A binder for this site on the [ribosomal protein bS18]-alanine N-acetyltransferase of Commensalibacter had to cover exposed aromatic and aliphatic side chains while accommodating the carboxylates scattered among them. Burying the former is generally favorable, whereas burying the latter is costly unless a polar partner replaces the displaced water.

Target sequence: MAIEFLSHIGEELAVELSLIHMAAFPEKQGWKGKDIHELLEISFHHLVVDYDASNQVNGFLLYSLILDEAEILTFCVDPVKQHQGVGTTLLNVFFTKMREKQVKIVLLDVAENNLAAVNLYYRLGFSLNGRRSNYYENKIDALLMSLSL

Starting minibinder, 92 residues: NKLSPSQEVINKQLIRDLKMLKRQFKKEASELGDEQAAENAKIVKKLIKKAKKRELTMKDLEKLMKQKLSPDAQELLDPVVEAQQFMDKLFQ

This is the structural model for those sequences.
């Protein structure tokens, strides 16, 4: 397990991350490599990647950082590697880095029916702050959650 | 019509950045008695409405871009400008 923070990536890595993203999320919520690549061209968007011993991606977290607020834009673990602590480790490494950078709050949106993610975020100390009605396919709400650091 | 995933993320971030900028201007108006900041907060409120309708353009930002802002407000405006430049390119 090797965790790296990156601010810009090539198209090849973007496609690799996209394959994990499309496998981890419902079919119409997955991002293409073009989407991931474009998002990381934004100067305040950043990436955390976890690699296995063979340099294959286990999971990743894409975030924005502006002043003292960070937002998790997406977060996923390769479905084959889930339930092995990859997600918790990625998030804890991310929180440690955000504390080092004097971040005061971490924000995210999560589909209300993504119970595994919602439960994980509650266990990590996130609080529910709001809801976006019918944000996802099939009239599924987005839960707006935050963590004070 | 429907935005791509990257456009959706950027537009949501744009709205969040504008809300941060509005809070900064409101802080400057109340703590420093800065009347221009109070007016700028009203400008940003209108910009947020346009962004929610997916109608915001670079021209809408020009009044703020031409002002000499506080360092903190400028740091919040710069991400807004970058995000809007990105949105303009993605609509081709």
């Amino acid at each position: 397990m090797a965790i790296e923070f990156l601010s810009h990536i090539g198209e090849e890595l973007a496609v690799e991350l996209s394959l994990i993203h499309m496998a981890a999320f419902p079919e119409k919520q997955g991002w293409k490599g073009k989407d991931i690549h474009e998002l990381l061209e934004i100067s305040f968007h950043h990436l955390v990647v976890d690699y296995d011993a063979s340099n294959q991606v286990n999971g990743f977290l894409l975030y924005s950082l502006i002043l003292d607020e960070a937002e998790i834009l997406t977060f996923c673990v390769d479905p084959v590697k889930q339930h092995q602590g990859v997600g918790t480790t990625l998030l804890n490494v991310f929180f440690t880095k955000m504390r080092e950078k004097q971040v005061k709050i971490v924000l995210l949106d999560v589909a209300e029916n993504n119970l595994a993610a919602v439960n994980l975020y509650y266990r990590l100390g996130f609080s529910l702050n709001g809801r976006r009605s019918n944000y996802y396919e099939n009239k599924i709400d987005a839960l707006l959650m935050s963590l004070s650091l | 019509n429907k935005l791509s995933p990257s456009q959706e993320v950027i537009n949501k971030q744009l709205i969040r950045d504008l809300k941060m900028l509005k809070r900064q201007f409101k802080k400057e108006a109340s703590e420093l008695g800065d009347e221009q900041a109070a007016e700028n907060a009203k400008i940003v409120k209108k910009l947020i409405k346009k962004a929610k309708k997916r109608e915001l353009t670079m021209k809408d930002l020009e009044k703020l871009m031409k002002q000499k802002l506080s360092p903190d407000a400028q740091e919040l405006l710069d991400p807004v400008v970058e995000a809007q430049q990105f949105m303009d390119k993605l609509f081709q």

All structures and binding outcomes described here were computed, and none was measured in an assay.

Binder helix 1 ran from target Trp31 and the helix bearing Asp35, Glu38 and Leu39 to the strands carrying Ile66, Glu69 and Glu71. Binder helix 4 lay against target loop residues Ile42, Ser43, Phe44 and Leu67. Each variant was made from, and compared with, the best design so far, termed the incumbent.

## Variant 1: positions 5 and 6

Pro5→Tyr with Ser6→Arg gave a far poorer predicted binder. In the starting design, Pro5 rested on target Trp31 and Asp35, while Ser6 hydrogen-bonded to target Asp35 and Glu38. The variant could not be placed reliably, so crowding by the larger side chains remained a conjecture.

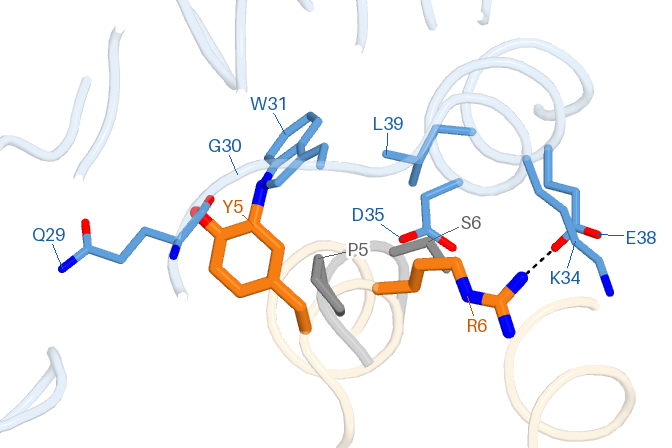
Pro5→Tyr and Ser6→Arg near target Trp31, Asp35, Glu38 and Leu39, with old side chains gray, new ones orange and target residues blue. Here and below, any dashes link polar atoms that lie close in one sampled model; the text counts only contacts that most of the models share.

## Variant 2: position 82

Glu82→Tyr was computed to be highly unfavorable. The glutamate had hydrogen-bonded to both the side chain and backbone of target Ser43. Tyrosine instead bonded to the backbone of target Glu41, keeping Ile42 but leaving Ser43 and Phe44. This suggested that a carboxylate suited the loop better than a bulky phenol.

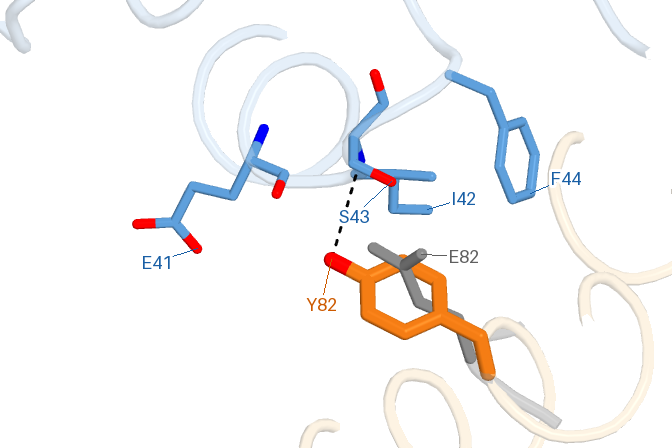
Glu82→Tyr beside target Glu41, Ile42, Ser43 and Phe44.

## Variant 3: position 72

The Asp72→Thr variant outperformed the starting design in silico and became the incumbent. Aspartate at this helix 4 position had no persistent target contact, and threonine only grazed target Leu67, so the contacts explained little. Removing a negative charge near an acidic surface may have helped.

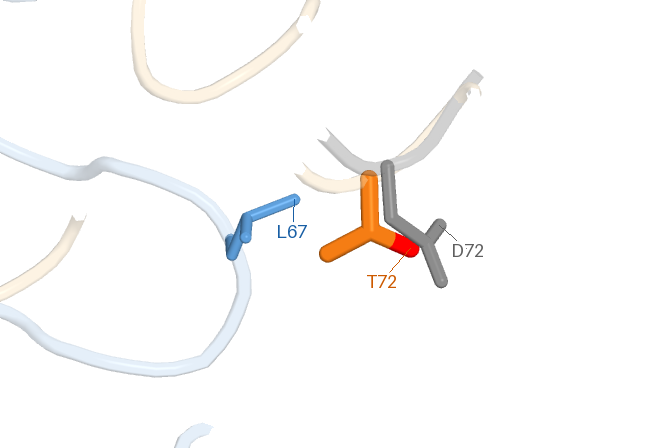
Asp72→Thr near target Leu67.

## Variant 4: positions 13 and 17

Gln13→Asn and Asp17→Val together produced a better predicted binder, and both were carried forward. Binder residue 13 stayed against target Phe44 and moved its hydrogen bond from Ser64 to His45. Val17 settled onto target Ile66, which aspartate had merely brushed. That nonpolar pairing was a plausible source of the gain, although neither mutation was tested alone.

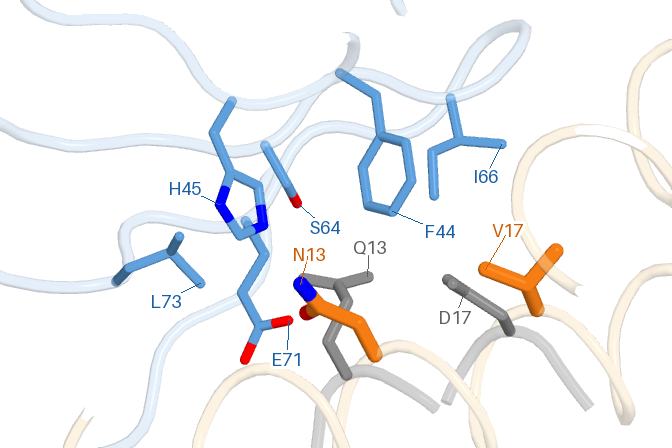
Gln13→Asn and Asp17→Val near target Phe44, His45, Ser64 and Ile66.

## Variant 5: positions 6 and 10

With Ser6→Glu and Ile10→Val, the design was expected to be a weaker binder. Glutamate replaced hydrogen bonds to target Asp35 and Glu38 with a like charge beside both, and the shorter valine no longer reached target Leu39. Binder Pro5 also lost its contacts. Repulsion, reduced packing or both could have been responsible.

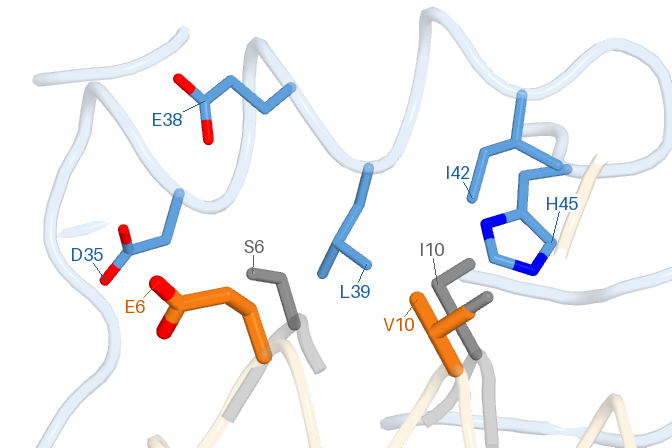
Ser6→Glu and Ile10→Val facing target Asp35, Glu38, Leu39 and Ile42.

## Variant 6: positions 23, 76 and 82

The combination of Arg23→Asn, Leu76→Val and Glu82→Leu underperformed in silico. Binder residue 23 lost its salt bridge to target Glu69, while Val76 preserved the contact with target Leu67. Leu82 still covered target Ile42 and Phe44 but, like tyrosine earlier, lacked the Ser43 hydrogen bonds, making their loss a likely contributor.

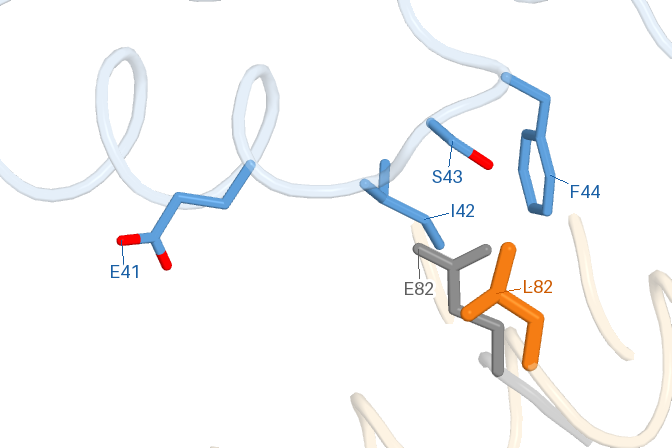
Glu82→Leu beside target Ile42, Ser43 and Phe44.

## Variant 7: positions 10, 13 and 23

Ile10→Leu, Asn13→His and Arg23→His made a much poorer predicted binder. Leu10 kept target Ile42 but lost Leu39, His13 bonded to target Glu71 instead of His45, and His23 gave up the bridge to target Glu69. Binder Ser6 also lost its backbone hydrogen bond to target Asp35, and binder Met20 left target Ile66. No single cause could be assigned.

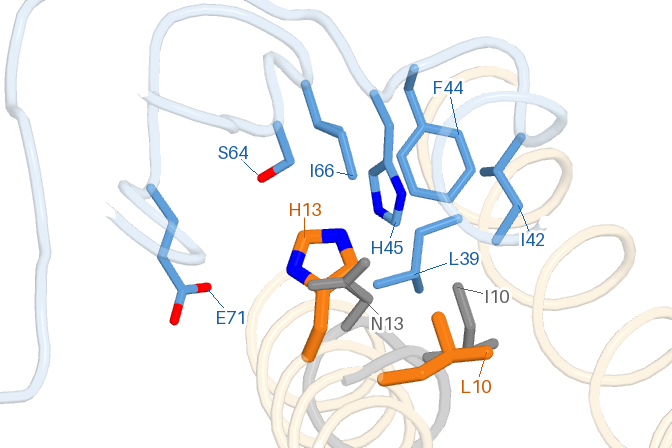
Ile10→Leu and Asn13→His near target Leu39, Ile42, His45 and Glu71.

## Variant 8: positions 5, 9 and 16

Introducing Pro5→Asp, Val9→Ala and Arg16→Lys was computed to be strongly unfavorable. Asp5 put a like charge beside target Asp35. Val9 had nestled among target Trp31, Leu39 and Leu73, whereas alanine scarcely reached Leu39. Arg16 had engaged target Ser64, Glu69, Glu71 and Leu107, but lysine retained only the Glu71 salt bridge.

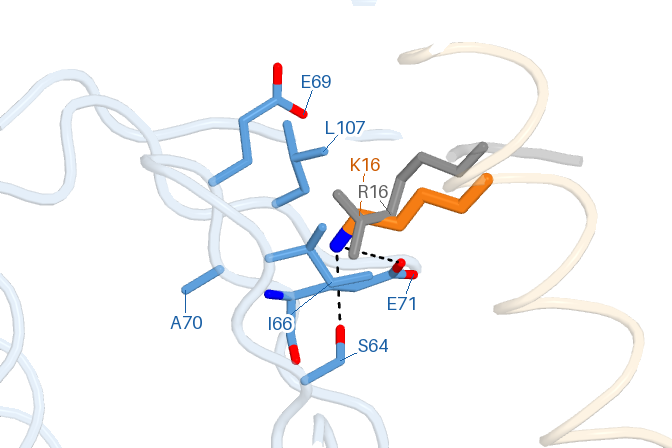
Arg16→Lys among target Ser64, Glu69, Glu71 and Leu107.

## Variant 9: positions 9 and 16

Val9→Ala and Arg16→Lys, with Pro5 retained, also underperformed by a wide margin in silico. The same contacts disappeared at both positions, and the pair was evidently damaging without Asp5. Alanine probably left a hydrophobic patch underfilled, and lysine probably could not span the partners of a broad guanidinium group, but their shares remained unresolved.

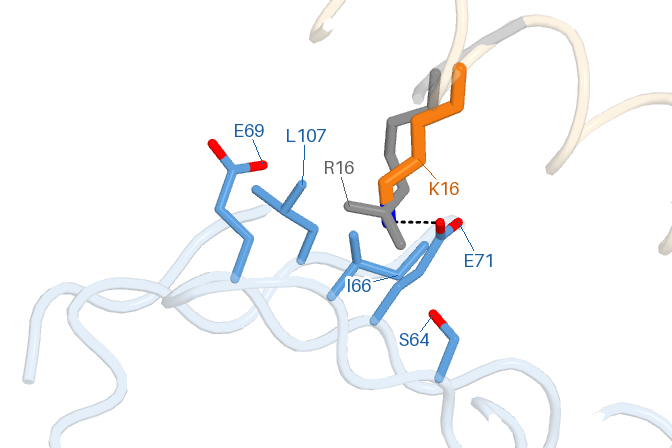
Arg16→Lys near target Ser64, Ile66, Glu69 and Glu71.

## Variant 10: position 13

Asn13→Ile left predicted binding about the same and was not adopted. Isoleucine lost the hydrogen bond to target His45 but lay against Phe44, His45 and Leu73. Added nonpolar contact may have offset the polar loss.

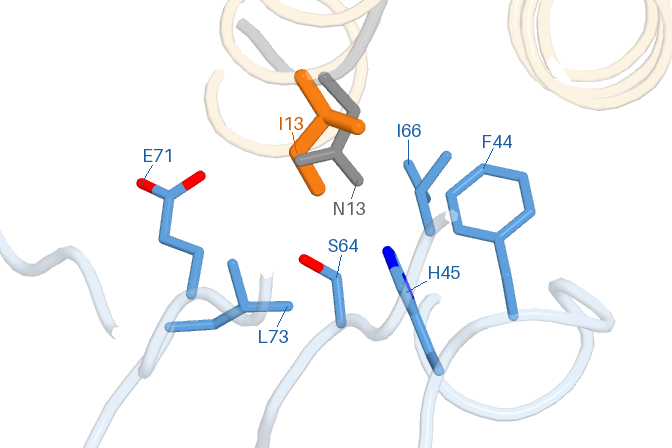
Asn13→Ile among target Phe44, His45 and Leu73.

## Variant 11: positions 10 and 20

A design carrying Ile10→Tyr and Met20→Asp was expected to be a far weaker binder. Tyr10 kept target Leu39 and Ile42, adding His45 and a hydrogen bond to the Glu38 backbone. Asp20 abandoned methionine's packing against target Ile66, Leu67 and Glu69 and brought a like charge near Glu69, which lost its bridge to binder Arg16. These changes pointed toward Asp20, without excluding strain from the large tyrosine.

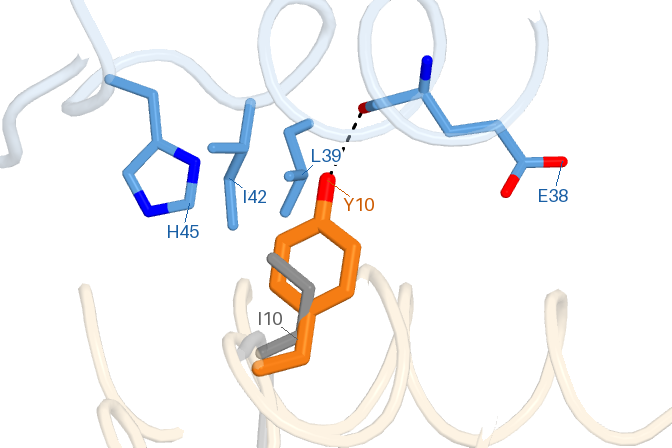
Ile10→Tyr near target Glu38, Leu39, Ile42 and His45.

## Variant 12: position 23

Arg23→His alone was computed to be roughly neutral, and the incumbent stood. The salt bridge to target Glu69 vanished, while binder Thr72 made fuller contact with target Leu67. The bridge thus appeared dispensable, implicating the other mutations in variants 6 and 7.

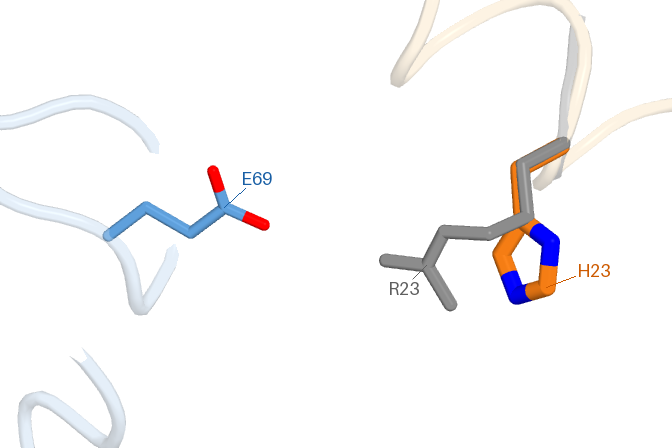
Arg23→His near target Glu69.

## Variant 13: position 10

The Ile10→Met variant performed on a par with the incumbent in silico and did not replace it. Methionine reached both target Leu39 and Ile42, as isoleucine had and valine and leucine had not, which may explain why it was tolerated.

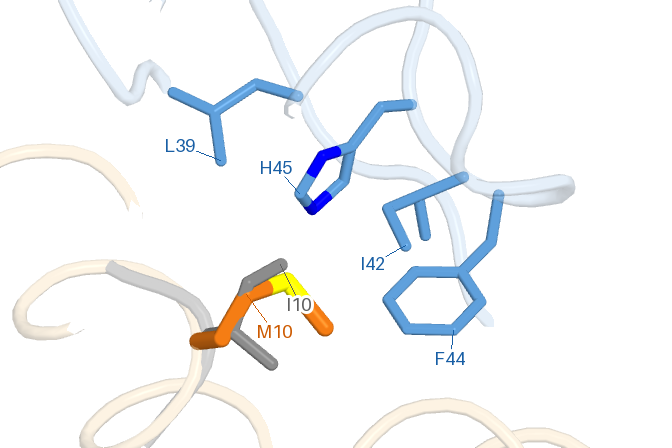
Ile10→Met beside target Leu39 and Ile42.

## Variant 14: positions 13, 86 and 91

Asn13→Gln, Phe86→Met and Phe91→Ala yielded a better predicted binder, the new incumbent. The restored Gln13 traded target Phe44 and His45 for hydrogen bonds to Ser64 and Glu71 and contact with Leu73. Met86 kept target Ile42 and shifted from Glu38 to Glu41, while binder Leu90 came to rest on target Glu38. Binder residue 91 had no lasting target contact in either form. The gain could not be apportioned among the three.

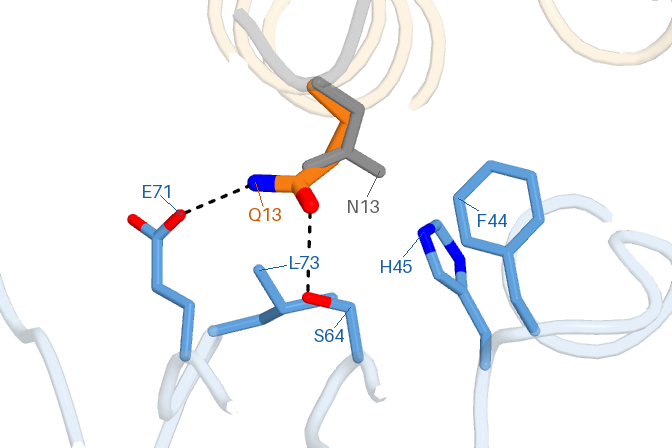
Asn13→Gln among target Phe44, His45, Ser64, Glu71 and Leu73.

## Variant 15: positions 5 and 12

Pro5→Leu with Lys12→Arg made little difference to predicted binding, and neither was kept. Leucine covered target Trp31 and Asp35 as proline had. Binder residue 12 switched its salt bridge from target Asp109 to Glu71, still bonding to Tyr135 and lying near the like-charged Arg132, apparently an even exchange.

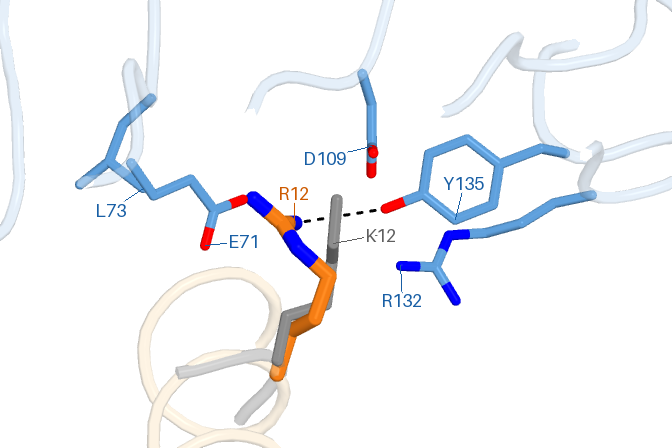
Lys12→Arg near target Glu71, Asp109, Arg132 and Tyr135.

## Variant 16: positions 6 and 9

Pairing Ser6→Tyr with Val9→Glu was computed to be very unfavorable. Tyr6 preserved serine's contacts, including the hydrogen bond to target Glu38. Glu9 lost target Leu39 and placed a carboxylate against Trp31 and Leu73, close to Glu71. Burying that charge seemed the likelier penalty, though tyrosine's bulk may have added to it.

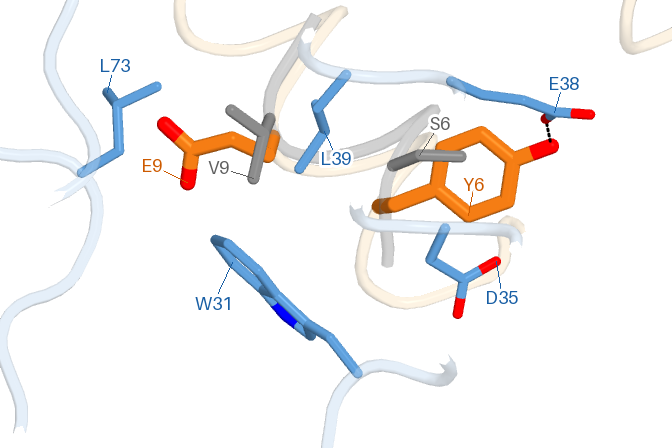
Ser6→Tyr and Val9→Glu facing target Trp31, Glu38, Leu39 and Leu73.

## Variant 17: position 12

After Lys12→Leu, binding was expected to be essentially unchanged, so lysine stayed. Leucine leaned on target Tyr135, giving up the hydrogen bond to it and the salt bridge to Asp109. Relief of repulsion from target Arg132 may have compensated.

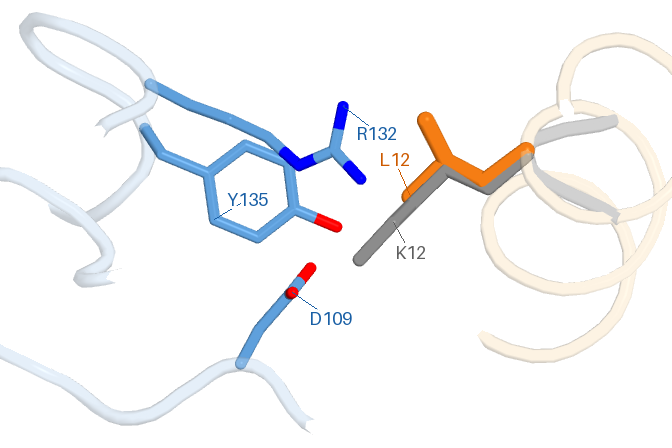
Lys12→Leu near target Asp109, Arg132 and Tyr135.

## The final design and the preferences of the site

Variant 14 was the best overall and a far better predicted binder than the start, from which it differed by Asp17→Val, Asp72→Thr, Phe86→Met and Phe91→Ala.

Final sequence: NKLSPSQEVINKQLIRVLKMLKRQFKKEASELGDEQAAENAKIVKKLIKKAKKRELTMKDLEKLMKQKLSPTAQELLDPVVEAQQMMDKLAQ

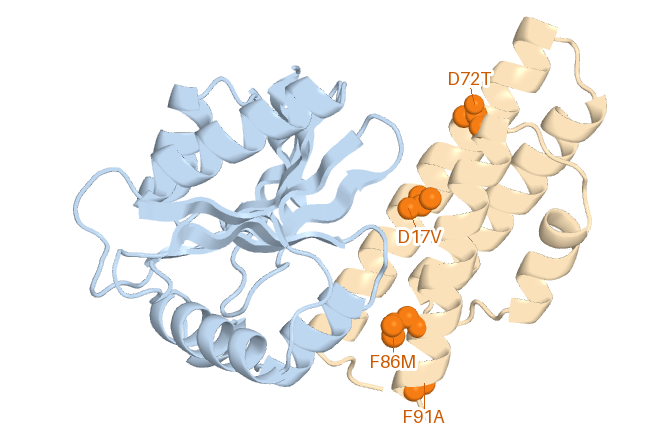
The final complex, with the target pale blue, the binder pale orange and side chains that differ from the start as orange spheres.

On binder helix 1, the predictions favored nonpolar side chains matched to the target's hydrophobic patches: valine at 9 for Trp31, Leu39 and Leu73, isoleucine or methionine at 10 for Leu39 and Ile42, and valine at 17 and methionine at 20 for Ile66. Opposite the target's carboxylates, they favored a small hydrogen-bonding serine at 6 for Glu38 and arginine at 16 for Glu69 and Glu71. Most of these preferences were inferred from combined mutations.

On binder helix 4, they favored glutamate at 82 to engage target Ser43, threonine over aspartate at 72 and, less certainly, methionine at 86. Binder positions 12, 13 and 23 tolerated changes in chemistry, and position 5 accepted leucine. The predictions disfavored designs that added acidic residues at 6, 9 or 20 beside target carboxylates, trimmed Val9 and Arg16 together, put bulky residues at 6, or surrendered the hydrogen bonds of Glu82.